The target is a putative restriction endonuclease domain-containing protein from Microseira wollei, possibly just one domain of it: MLVGTNFGIGAIVEDNLVIKAPDWFYVRSVLPTNPPNQTRRSYTPNLQGEVTAIVMEFLSETEGGEYSIKSKYPPGKWYYYERILQVPNYAIFALDAGWLELYQLDDGGRYQLQ

The starting design is a helical minibinder of 85 residues: DIAKALIKILKRLVKENKHPTKDDIKEIINFIVFALHEKYSNEDDFIKDLLKAFKLLFKFLKKFFNDKDGDGAFILEELFDILNQ

The binder's second and third helices lie across the target's strands, meeting Trp24, Tyr26 and hydrophobic residues such as Ile54, Met56, Phe58, Phe93 and Leu102. Target loops contribute Met1, Asp23's fellow charged residue Arg28, and Leu95. All structures and binding effects here come from a model's assessment of the interface, not from measurement. Each step mutates one binder residue in the reference, the best design so far.

Asn30, in the binder's second helix, hydrogen-bonds to the target's Trp24. What does Asn30Tyr do?

Predicted affinity decreases, and the starting design remains the reference. Tyr30 finds no stable partner, although binder Ile25 and Leu61 now touch target Phe93. The ring is probably too large to take over the hydrogen bond.

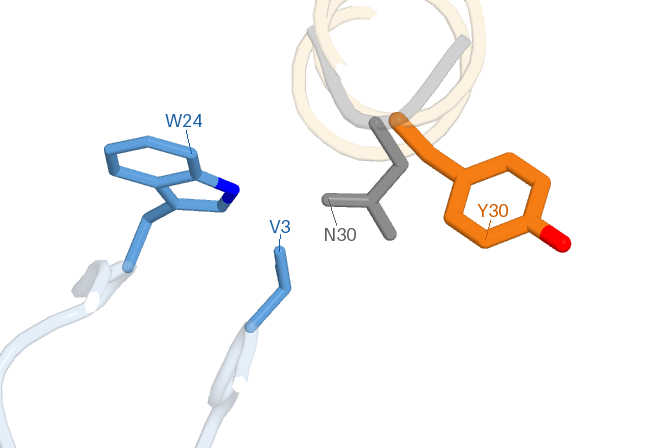
Asn30Tyr near target Val3 and Trp24, with the old side chain gray, the new one orange and target residues blue. The close-ups each come from a single predicted structure, whose polar contacts are dashed; a bond that most other predictions lack is treated as absent in the text.

The binder's Phe58, in the third helix, rests against target Phe93, Leu95, Gly98, Trp99 and Leu100. How does Phe58Gly fare?

The score is essentially unchanged, so the reference stays. Gly58 only grazes Phe93 and Gly98, but binder His19, Lys22 and Leu57 make new contacts with target Leu95 or Phe93. These may offset the missing ring.

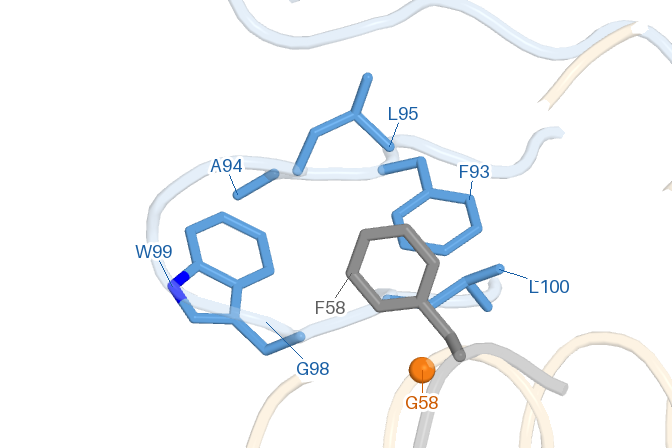
Phe58Gly beside target Phe93, Leu95, Gly98, Trp99 and Leu100.

Leu61, also in the third helix, has no lasting contact with the target. Does Leu61Val matter?

The mutant is a better predicted binder and becomes the reference. Val61 merely brushes target Leu95. Elsewhere, binder Lys22 gains a salt bridge to target Asp23 and Ile25 reaches target Phe93, while Leu51 leaves target Ile54. The shorter side chain may let the helices settle differently.

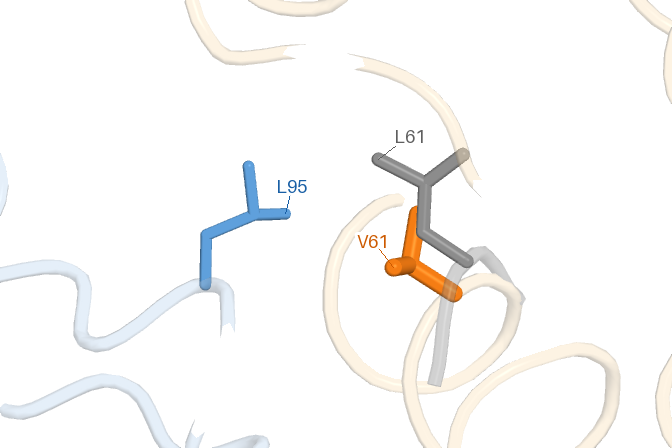
Leu61Val near target Leu95.

Phe46, in the third helix, lies against the target's Tyr26. What follows from Phe46Trp?

The calculation strongly disfavors it. Trp46 still meets Tyr26, but binder Ile47 no longer does, and binder Lys22 and Lys26 both lose their salt bridges to target Asp23. The larger ring seems to shift the binder across the site.

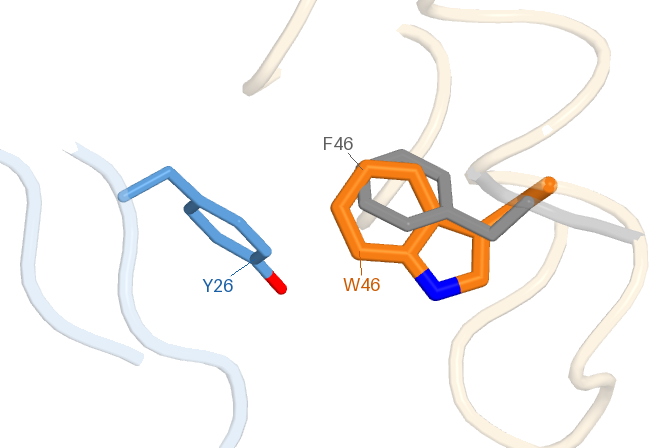
Phe46Trp against target Tyr26.

What about Phe46Tyr, which adds only a hydroxyl to the ring facing target Tyr26?

It is inferior by the score, and Phe46 stays. Tyr46 keeps the same partner, so the contacts do not explain the drop. Both replacements are larger and more polar than phenylalanine, which suggests a snug, nonpolar spot.

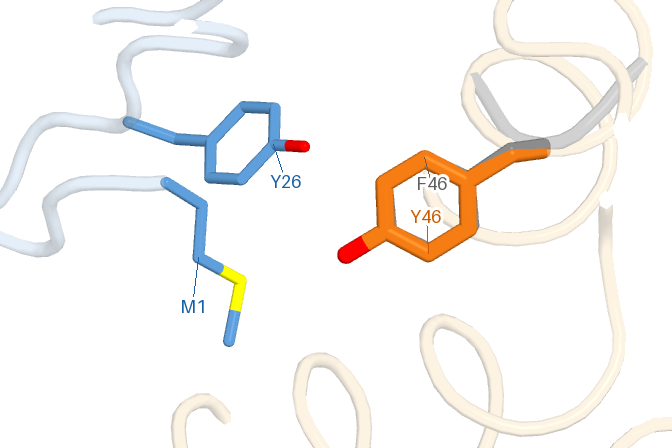
Phe46Tyr with target Met1 and Tyr26.

Glu43, early in the third helix, hydrogen-bonds to target Tyr26 and touches target Arg28. What is the effect of Glu43Ile?

The result is a poorer predicted binder. Ile43 still touches Arg28 but cannot make the hydrogen bond. Losing that bond, and a negative charge near the arginine, is the likely cost.

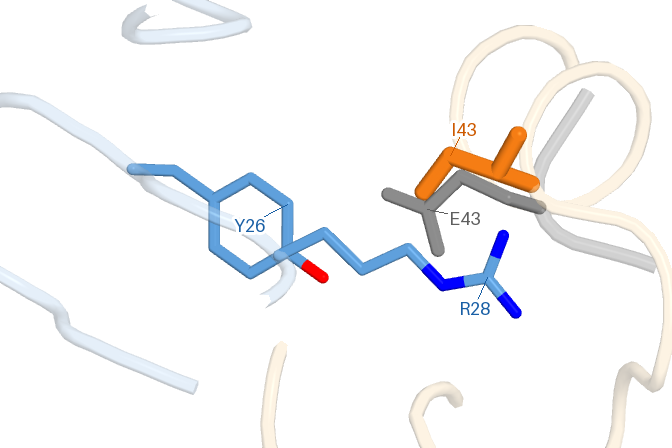
Glu43Ile beside target Tyr26 and Arg28.

Lys55, midway along the third helix, leans on the target's Leu102. How does Lys55Ile compare?

The two score about alike, and lysine is retained. Ile55 gives up Leu102 and makes only glancing contact with target Leu100. Added hydrophobicity apparently brings little when the side chain hardly reaches the surface.

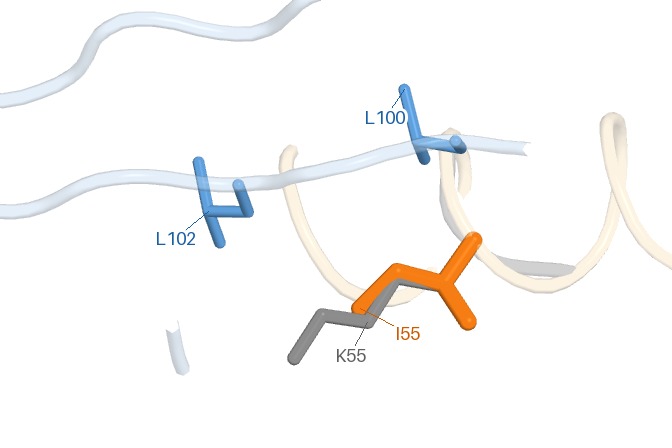
Lys55Ile near target Leu100 and Leu102.

Asn30 still has its hydrogen bond to target Trp24. What happens with Asn30Thr?

Predicted affinity increases, and Leu61Val/Asn30Thr is the new reference. Thr30 preserves the bond and adds contact with target Val3. Unlike tyrosine, threonine is compact, and it plausibly offers a hydroxyl to one neighbor and a methyl group to the other.

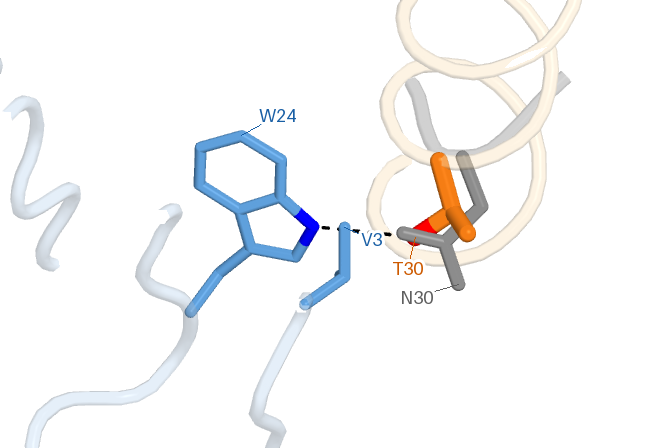
Asn30Thr with target Val3 and Trp24.

Next door, binder Ile29 sits against target Trp24 and Met56. Where does Ile29Asn lead?

It is disfavored by the calculation. Asn29 keeps Trp24 but loses Met56. Despite a few new contacts elsewhere, the binder's Lys22 salt bridge and Lys26 backbone hydrogen bond to target Asp23 also disappear. A polar amide probably suits this hydrophobic patch poorly.

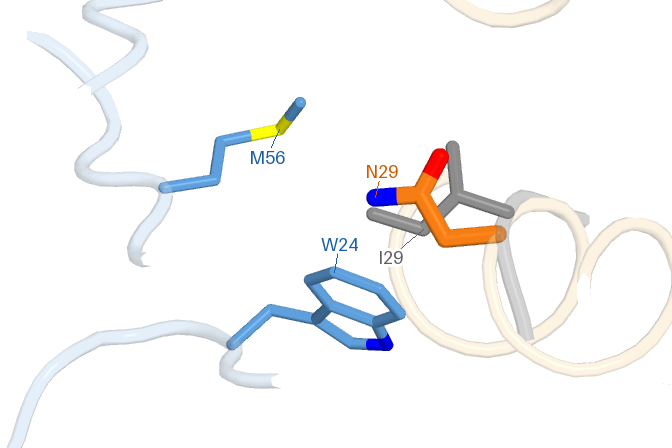
Ile29Asn beside target Trp24 and Met56.

Phe65, late in the third helix, has no regular partner on the target. What comes of Phe65Ser?

The mutant is a poorer predicted binder. Ser65 skims target Leu95 and binder Val61 gains target Phe93, but binder Asn66 loses its hydrogen bond to the Leu95 backbone. The ring may help hold this end of the helix in position.

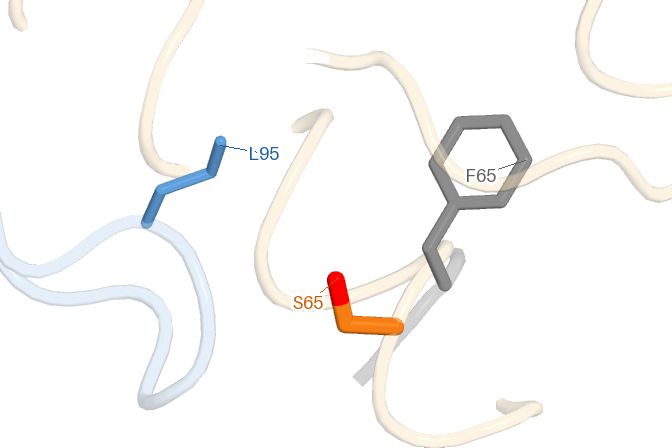
Phe65Ser near target Leu95.

Lys22, in the second helix, forms a salt bridge with target Asp23 and touches target Phe58. What does Lys22Ile change?

Predicted affinity holds roughly level, leaving the reference as it is. Ile22 retains the Phe58 contact without the salt bridge. That charge pair seems dispensable, perhaps because binder Lys26 also pairs with Asp23.

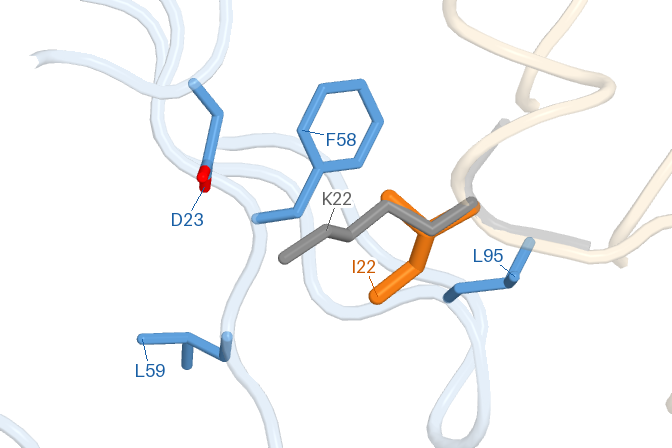
Lys22Ile with target Asp23, Phe58, Leu59 and Leu95.

In the current reference, binder Phe58 touches target Phe93, Gly98, Trp99 and Leu100. How does Phe58Lys do?

Predicted affinity decreases sharply. Lys58 holds only Trp99 and Leu100. Binder Leu50 gains target Ile54, but both salt bridges to target Asp23 vanish, as does binder Glu43's bond to target Tyr26. Since glycine was tolerated earlier, the trouble is probably a charge placed among hydrophobic residues.

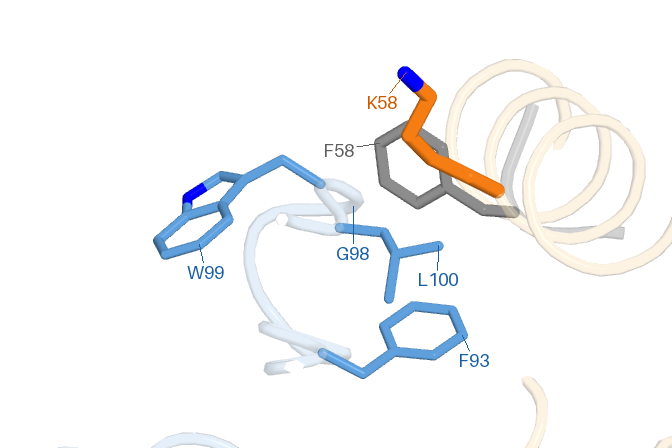
Phe58Lys among target Phe93, Gly98, Trp99 and Leu100.

Leu51, in the third helix, fits against the target's Asn89 and Leu102. What is the outcome of Leu51Arg?

It is far inferior by the score. Arg51 makes only faint contact with Asn89, Leu102 and target Gln104. Binder Leu50 gains target Ile54, while Lys22 loses its salt bridge. The long, charged side chain likely cannot nestle against the strands as leucine does.

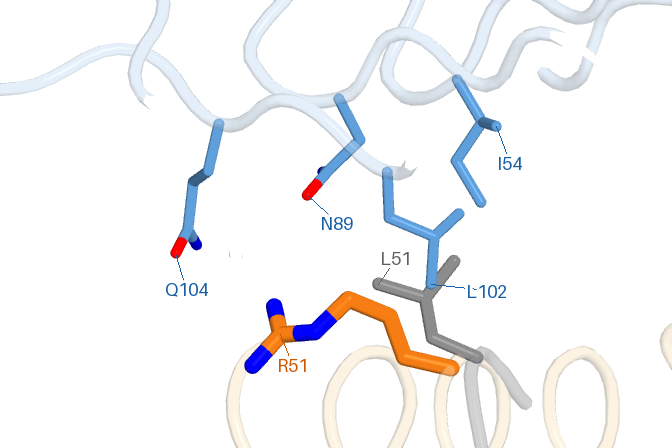
Leu51Arg near target Ile54, Asn89, Leu102 and Gln104.

His19, in the loop before the second helix, contacts target Leu95. How is His19Trp judged?

The calculation disfavors it. Trp19 also contacts Leu95, but binder Asn66 loses its hydrogen bond to that residue's backbone. The extra bulk may nudge the target's loop out of position.

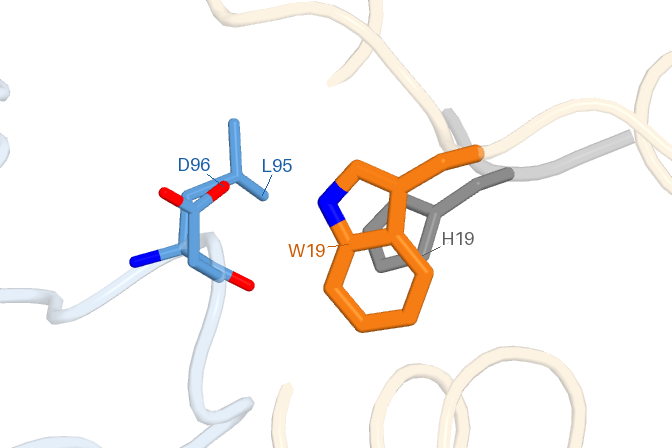
His19Trp beside target Leu95 and Asp96.

Binder Phe58 remains against target Phe93, Gly98, Trp99 and Leu100. What does Phe58Ala bring?

This design is superior by the score and takes over as the reference. Ala58 touches only Phe93, while binder Leu50 and Leu51 both gain contact with target Ile54. A small side chain may let the helix lie closer to the strands. Alanine also supports a helix better than glycine, though glycine was tried in an earlier background.

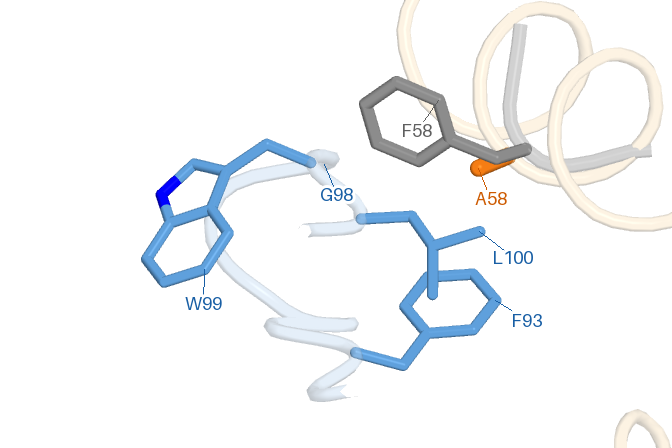
Phe58Ala with target Phe93, Gly98, Trp99 and Leu100.

The binder's Lys26, in the second helix, has a salt bridge to target Asp23, a hydrogen bond to target Asn6 and a contact with target Phe58. What about Lys26Arg?

The calculation has no clear preference, so lysine stays. Arg26 keeps the salt bridge and Phe58, trading Asn6 for contacts with target Thr5 and Trp24. Either long, positive side chain appears to serve.

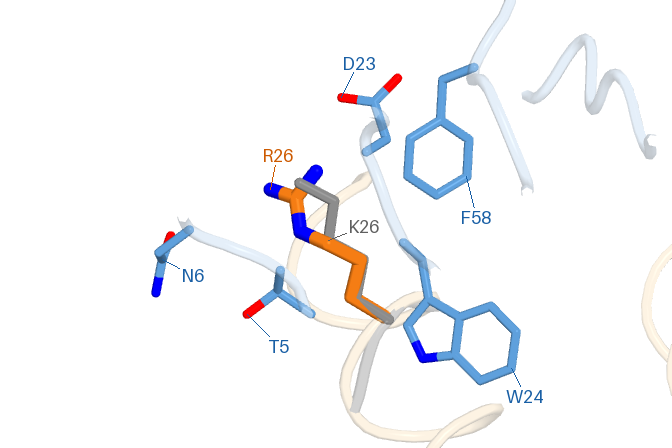
Lys26Arg among target Thr5, Asn6, Asp23, Trp24 and Phe58.

His37, toward the end of the second helix, rests on the target's Met1. How does His37Arg compare?

Predicted affinity is about the same, and the mutation is not kept. Arg37 maintains the Met1 contact and adds a hydrogen bond to target Tyr26. That bond may only repay the cost of ordering a flexible side chain.

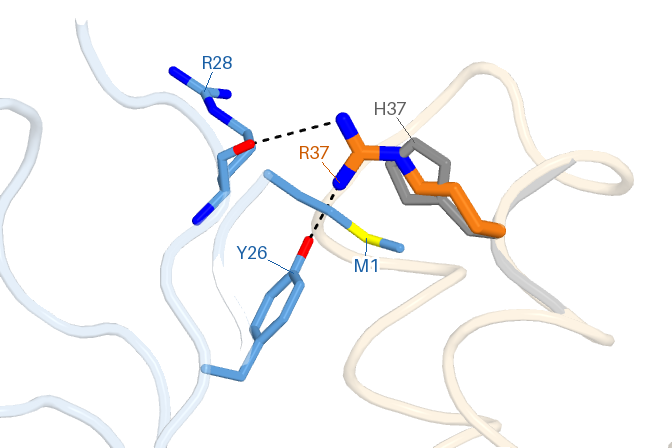
His37Arg near target Met1, Tyr26 and Arg28.

The best design overall is Asn30Thr/Phe58Ala/Leu61Val, a far better predicted binder than the start, with a confidently modelled interface: DIAKALIKILKRLVKENKHPTKDDIKEIITFIVFALHEKYSNEDDFIKDLLKAFKLLAKFVKKFFNDKDGDGAFILEELFDILNQ

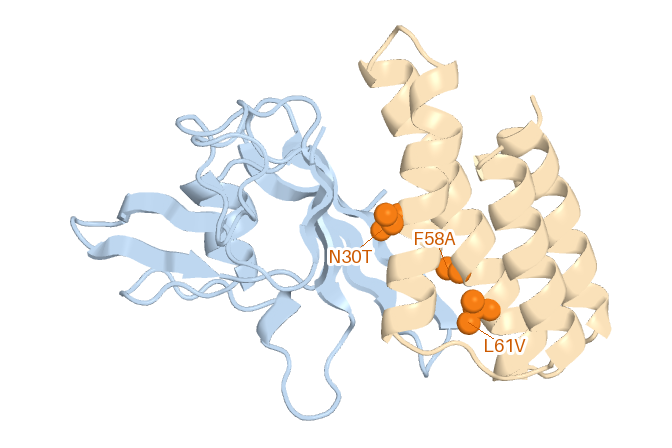
The final complex, with the target pale blue, the binder pale orange and the mutated side chains as orange spheres.

The predictions favor a binder that covers this target's strands with closely fitting nonpolar side chains. Binder Ile29 and Phe54 cover target Trp24 and Met56, Phe46 meets target Tyr26, and Ile47, Leu50 and Leu51 gather on target Ile54. Near target Phe93 and Leu95, smaller residues are preferred, alanine at binder position 58 and valine at 61, although Phe65 is worth keeping.

The favored polar contacts on the binder are Thr30 to target Trp24, Glu43 to target Tyr26, and lysine or arginine at 26 to target Asp23. Binder positions 22, 37 and 55 tolerate the replacements tried. The calculations argue against larger rings at 19, 30 and 46, a polar residue at 29, a hydrophobic one at 43, and especially tryptophan at 46 or a positive charge at 51 or 58.